Nanobody designs against an archaeal DUF1284 domain-containing protein

Target sequence: MRIRAHHLLCIQGFQGYGYSDVFIKHMATVIAQLHMNPEITITDSLDEICGACPHNDGQRCIKCGESVVRIDHTVLEMIHTSQGSSWHASDAIELTRSRFATMEDVNRVCGTCQWRKQCAFYMGIKKREEKEREKGS

Starting nanobody, numbered sequentially like the target: QVQLVESGGGLVQPGGSLRLSCAASRSSISDYNVGWYRQAPGKERESVASHLFGRIIIYADSVKGRFTISRDNAKNTVYLQMNSLKPEDTAVYYCTTFGLRPYSYSWGQGTQVTVSS

This is the structural model for those sequences.
């Protein structure tokens, strides 16, 4: 299974919101396939999730103003691996969780995402960081 | 560490119905995605039905319109209503929970469903 690098974050934050009902079902299907802890190939190009995305023109994502390849490379840099590397899904997911620990970290990838308020990954980090600030950490 | 126990399997004639139950303990299933998988002899385990993110329900094409997954969070239980059963539905049925934050999963021991005349 091919998963583009920034989608390793999106699958963790997904709560059933997205571009369309078709996309939402497709994303949920991909996430359910990860249950068997398959080997995945981390990529910087179109993956199975992109197959239902309305911004996919068959060659690249055309979402306004931001190259998704750039944010894929940011994720690859932060988890210290290269595109085309093979992982057990659980290991890759846990590594991204450990390496994206602060709002500064996650904003490098998700800072302009329209789904931030519905994303459990983004909001989980935001709320934890706010709680630590209140304690004087 | 959700612990899962399936029940409700058995022998049924083609066209019959069964309702599988999956009792969960040690944690609430309200925090998890839940599903049913099955494994026929000599075949790989396959997804049958999933109830994801509190509102997304996905069925295998082979069971659409015949099977219904549901959950009762207050009883900490997942159900699979199986109608219009066919010989090809014969398998061990497994209940499962799954989450990605953190990555975790649990499987039950399975319950046998046999559809035979």
């Amino acid at each position: 299974m091919r998963i583009r690098a920034h989608h390793l974050l999106c699958i963790q934050g997904f709560q059933g919101y997205g571009y369309s009902d078709v996309f939402i079902k497709h994303m949920a299907t991909v996430i359910a396939q990860l249950h068997m802890n398959p080997e995945i190939t981390i990529t910087d190009s179109l993956d199975e999730i992109c197959g239902a995305c309305p911004h996919n023109d068959g060659q690249r994502c055309i979402k306004c103003g931001e190259s998704v390849v750039r944010i894929d490379h940011t994720v690859l840099e932060m988890i210290h691996t290269s595109q085309g590397s093979s992982w057990h899904a659980s290991d890759a997911i846990e590594l991204t969780r450990s390496r994206f620990a602060t709002m500064e970290d996650v904003n490098r990838v998700c800072g302009t995402c329209q789904w931030r308020k519905q994303c459990a990954f983004y909001m989980g980090i935001k709320k934890r960081e706010e709680k630590e600030r209140e304690k004087g950490s | 560490q959700v612990q899962l126990v399936e029940s409700g399997g058995g022998l049924v004639q083609p066209g019959g119905s069964l309702r599988l139950s999956c009792a969960a303990s040690r944690s609430s299933i309200s925090d998890y995605n839940v599903g049913w998988y099955r494994q026929a002899p000599g075949k790989e385990r396959e997804s049958v039905a999933s109830h994801l993110f509190g509102r997304i329900i996905i069925y295998a094409d082979s069971v659409k319109g015949r099977f219904t997954i549901s959950r009762d969070n207050a009883k900490n239980t997942v159900y699979l209503q199986m109608n219009s059963l066919k010989p090809e539905d014969t398998a061990v049925y497994y209940c499962t929970t799954f989450g990605l934050r953190p990555y975790s999963y649990s499987w039950g021991q399975g319950t046998q469903v046999t559809v035979s005349s």

All structures and binding effects here were computed and would need experimental confirmation.

The first design made the CDR2 substitution I57L, which left the predicted binding about as tight as before. Both isoleucine and leucine only grazed target K25, so reshaping this peripheral side chain probably mattered little. The starting sequence remained the working design.

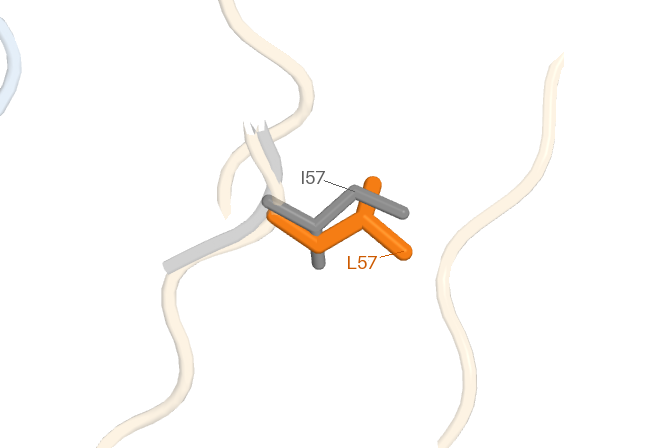
I57L, with the old side chain in gray and the new one in orange; target residues, blue in these close-ups, are too distant to be drawn here. Dashes in these pictures mark polar contacts in a single prediction; only those that persist from model to model count as bonds in the text.

With F98L in CDR3, predicted binding held steady. Phenylalanine had rested against the target's helical residues I31 and H35, while the smaller leucine reached only H35. Nearby, binder L100 gained target I93, and binder F53 lost target A28 and I31. The aromatic ring seemed dispensable, but the substitution was not kept.

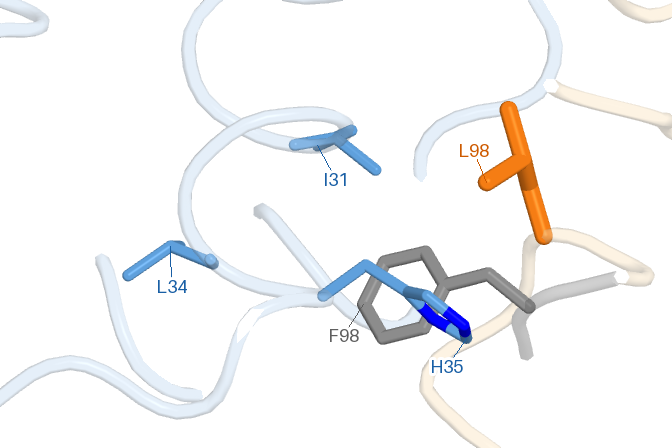
F98L beside target I31, L34 and H35.

With P102K in CDR3, the binder was predicted to underperform the working design. Proline had only brushed target E94 and R97, and lysine found no stable partner. Binder R101 lost target F121, and binder Y103 lost its hydrogen bond to the backbone of target N37. Proline's rigid ring may have held the loop in shape for its neighbors, and it was retained.

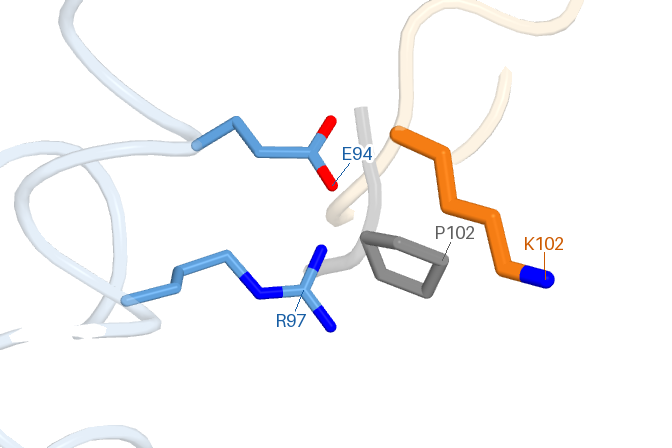
P102K near target E94 and R97.

Carrying I58K in CDR2, the binder was expected to attach far less firmly. Isoleucine had lain against A28 and T29 on a target helix, whereas the lysine variant could not be placed reliably on the target. A charged group may have been poorly suited to this close packing, though without a trustworthy structure that remained a guess. I58 stayed.

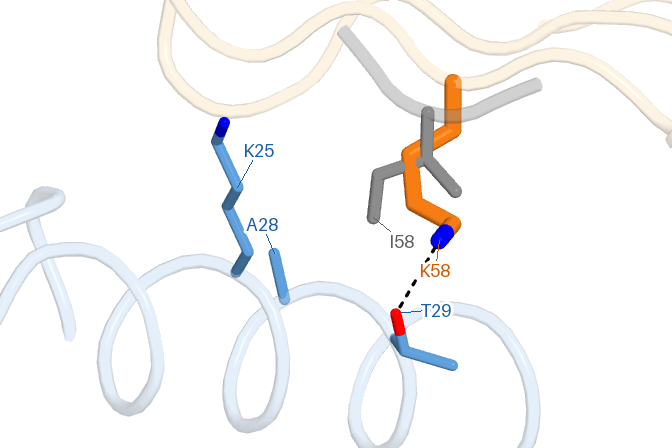
I58K with target K25, A28 and T29.

Together, F98L and G99R in CDR3 made the binder stick more tightly in the prediction. L98 now met target L34 as well as I31 and H35, and binder L52 gained target A32. Neither glycine nor arginine at 99 made a lasting target contact. Since F98L alone had been neutral, G99R may have helped indirectly by restricting the loop, but it was never tried alone. The pair entered the working design.

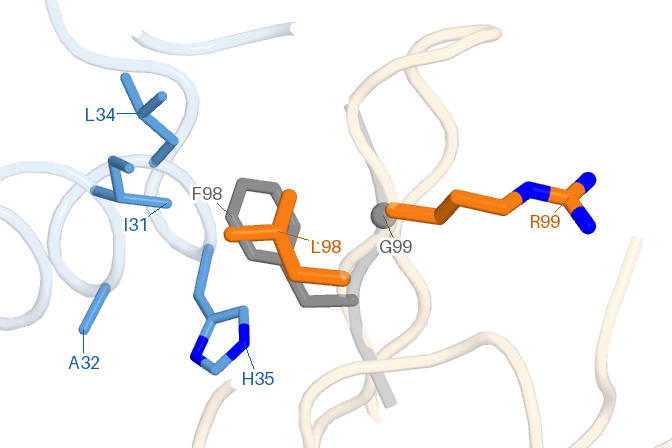
F98L and G99R with target I31, A32, L34 and H35.

With S104T in CDR3, computed binding was essentially unchanged. Neither serine nor threonine engaged the target consistently, so the extra methyl group apparently had nothing to press against. Binder I56 regained a contact with target F14, to no evident benefit. Serine was retained.

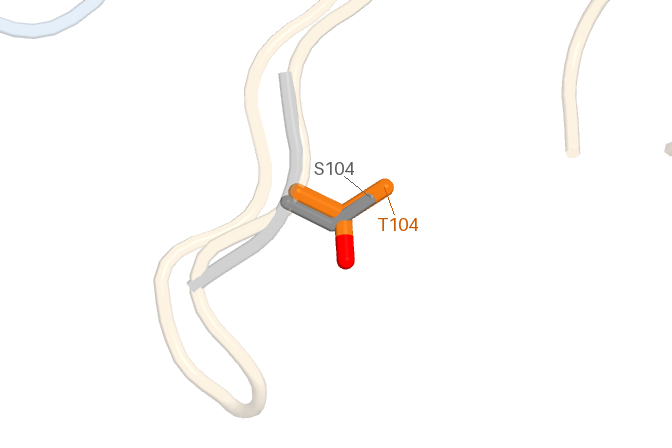
S104T, with no target residue near enough to be drawn.

With P102I in place, the modelled binder fell short of the working design. Proline's light touch on target R97 disappeared, and isoleucine made no steady contact of its own. Binder T96 lost its hydrogen bond to target H35, and binder L98 lost target I31. A charged and a hydrophobic replacement had both fared worse, suggesting that proline's backbone geometry was what counted. It stayed.

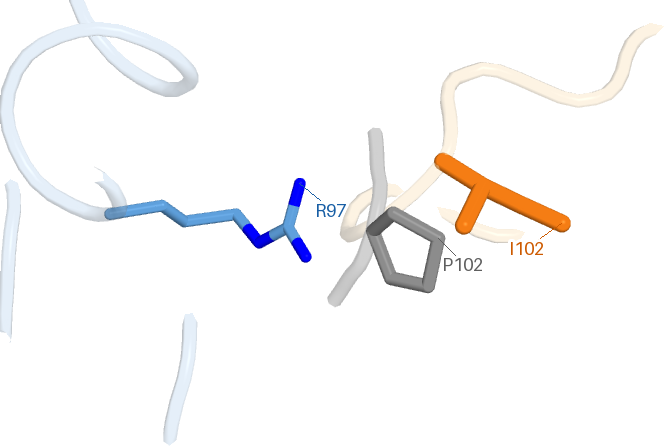
P102I near target R97.

Carrying L52F in CDR2, the binder was predicted to attach more firmly. Leucine had covered target A28 and A32, and phenylalanine added I31. Small alanines leave room on a helix face, which the larger ring plausibly filled. Binder F53 gave up target A28 and I31, while binder R55 gained a hydrogen bond to the backbone of target Q15. L52F joined the working design.

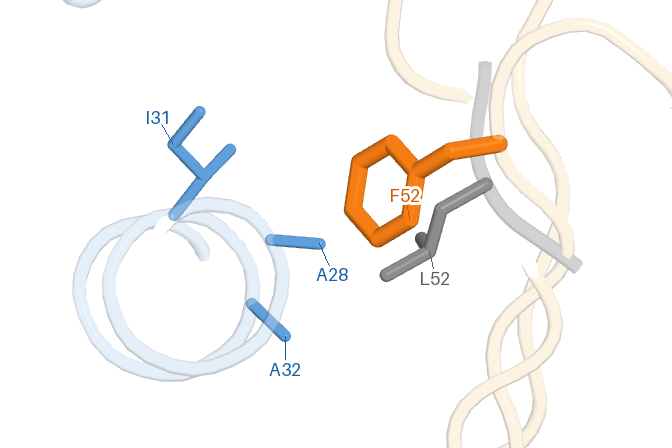
L52F with target A28, I31 and A32.

The CDR2 substitution S50W left the binder's predicted grip much as it was. Serine had scarcely reached target A32, whereas tryptophan lay against both A32 and H35. However, binder F52 lost A32 and binder R101 lost target A120, so the bulky ring may simply have traded one set of contacts for another. It was not carried forward.

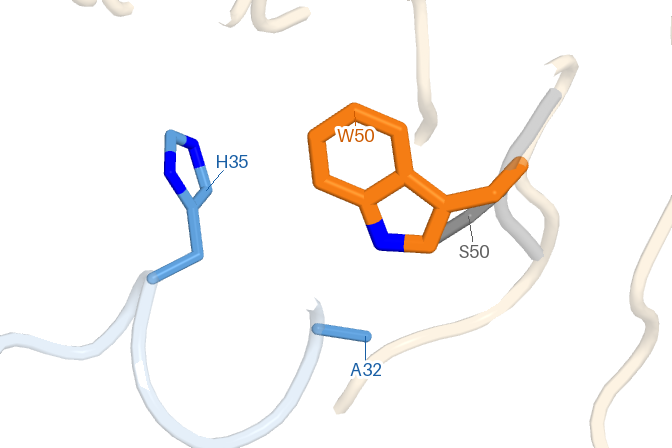
S50W with target A32 and H35.

With F53Y in CDR2, predicted binding weakened. Phenylalanine had sat against the target loop at F14, Q15 and G16. Tyrosine added a hydrogen bond to the F14 backbone but lost G16, and binder L100 lost F14. Accommodating the hydroxyl perhaps cost more in packing than the bond repaid. F53 was kept.

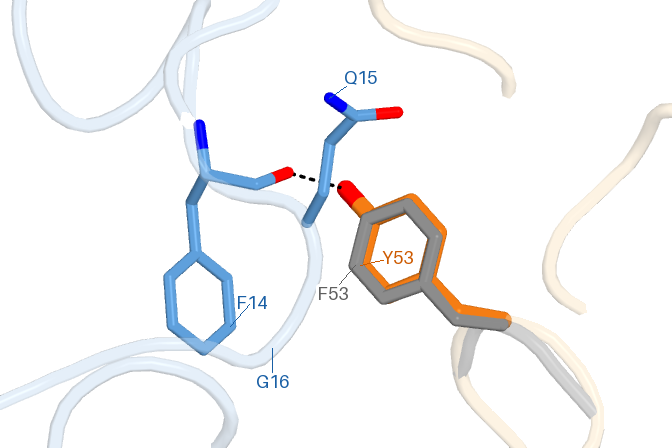
F53Y with target F14, Q15 and G16.

With R101Y in CDR3, the binder was predicted to outbind the working design. Arginine had packed against the target's helical residues A120, F121 and G124 and hydrogen-bonded to the A120 backbone, but its positive charge lay close to target R128. Tyrosine kept the packing and gave up the bond. A neutral ring probably suited this largely nonpolar patch while relieving the repulsion. R101Y was added to the working design.

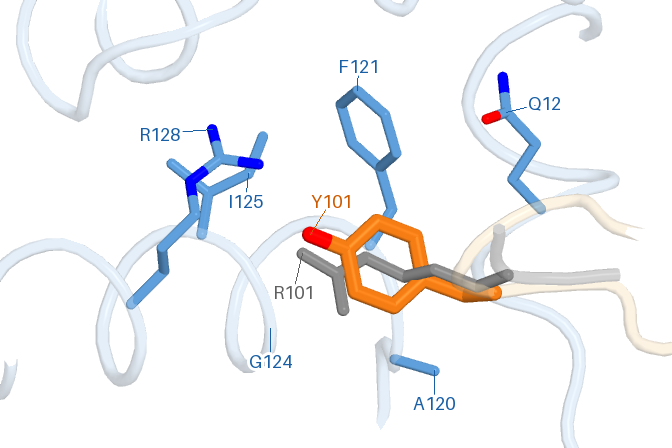
R101Y among target residues including A120, F121, G124 and R128.

Carrying T96N at the base of CDR3, the binder was expected to hold less firmly. Threonine had both hydrogen-bonded to target H35 and packed against it, whereas asparagine kept only the bond. Binder framework residue Y37 also lost H35. The histidine seemed to need a snug fit as well as a polar partner, and T96 remained.

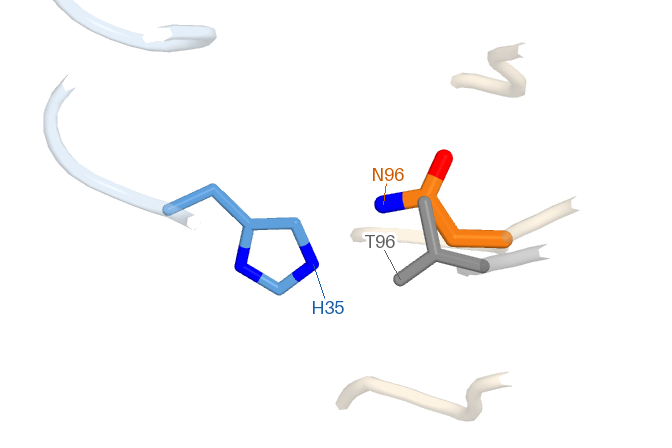
T96N beside target H35.

The CDR3 substitution L100F loosened the binder's predicted hold. Leucine had nestled among target Q12, F14 and I31. Phenylalanine kept Q12 and I31, exchanged F14 for I93, and formed a backbone hydrogen bond to target R97. The contacts alone did not explain the decline, though the flat ring may have fitted less well than branched leucine. L100 was retained.

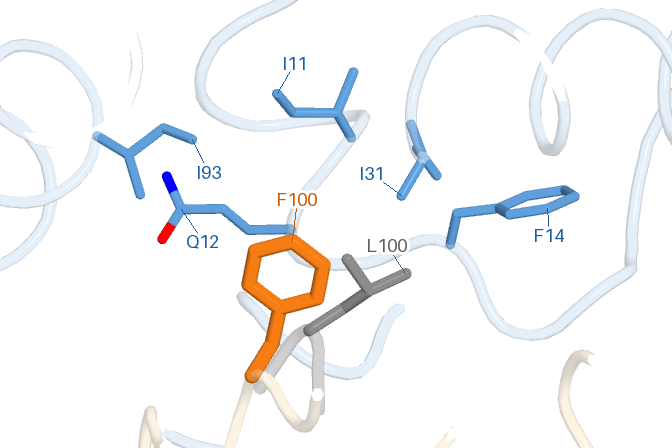
L100F with target I11, Q12, F14, I31 and I93.

With I56V in CDR2 and L98Q in CDR3, computed binding weakened. The shorter valine kept target I24 but no longer reached G16, and binder F53 lost target F14 and G16. Glutamine still lay against target H35 and added a hydrogen bond to it. Looser packing along the target loop or the burial of a polar amide could have been responsible, but the effects could not be separated. Neither substitution was kept.

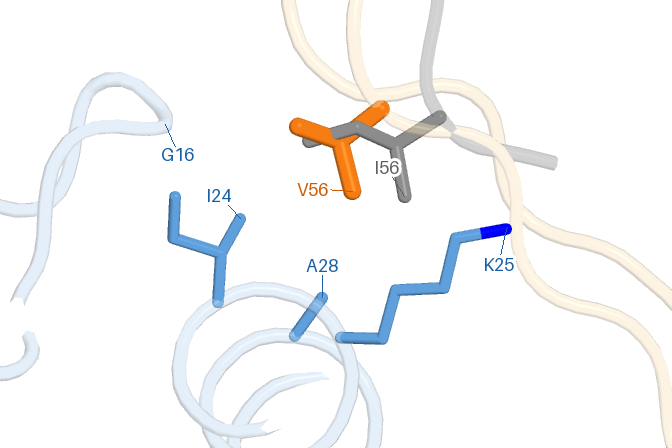
I56V with target G16, I24, K25 and A28.

With F52P in CDR2, the binder was predicted to fall far behind the working design. Phenylalanine had spanned target A28, I31 and A32, while proline just skimmed A28. Binder L100 also lost target F14, and binder Y101 lost target A120. Proline probably left the helix face uncovered and may have distorted CDR2, consistent with the earlier gain from a larger side chain here. F52 stayed.

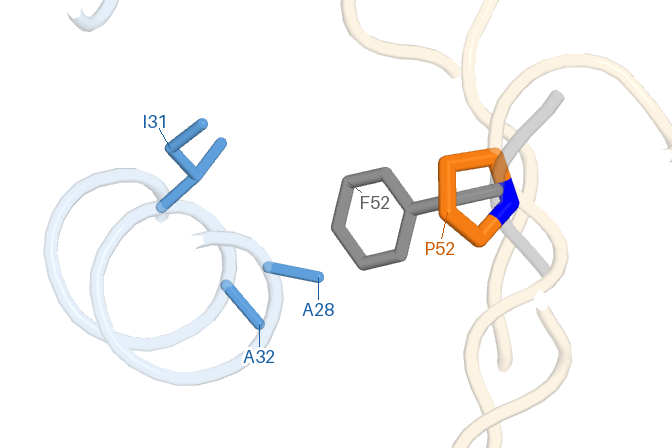
F52P with target A28, I31 and A32.

The best design overall carried L52F, F98L, G99R and R101Y. It was predicted to bind far better than the starting nanobody, with a confidently modelled interface.

Final sequence: QVQLVESGGGLVQPGGSLRLSCAASRSSISDYNVGWYRQAPGKERESVASHFFGRIIIYADSVKGRFTISRDNAKNTVYLQMNSLKPEDTAVYYCTTLRLYPYSYSWGQGTQVTVSS

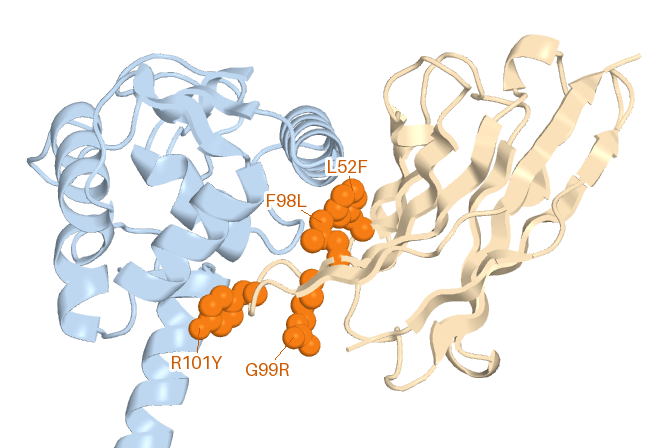
The final complex, with the target in pale blue, the binder in pale orange and the side chains that differ from the start as orange spheres.

The predictions favored close, mostly nonpolar packing along the target helix from I24 to M36. That meant a large aromatic at binder position 52 over target A28, I31 and A32, with isoleucines retained at 56 and 58. Target H35 was best served by a threonine at binder 96 that both packed and hydrogen-bonded, surrounded by binder Y37, L98, Y105 and W107. Position 98 tolerated phenylalanine or leucine, and leucine helped only when paired with R99.

At the target's F14 to G16 loop, the models favored binder F53 and L100 for packing, while binder R55 supplied hydrogen bonds to the target backbone. Toward target A120, F121 and G124, they preferred a neutral aromatic at binder 101 to a positive charge near target R128. Binder P102 appeared to position that residue and binder Y103, which rested on target I93 and E94.

The changes to avoid, by these predictions, were lysine at binder 58, proline at 52, loss of proline at 102, a bulkier ring at 100, and polar replacements at 53 or 96 that sacrificed packing. The substitutions tried at 50, 57 and 104 made little difference, and an extra contact or hydrogen bond was no guarantee of better predicted binding.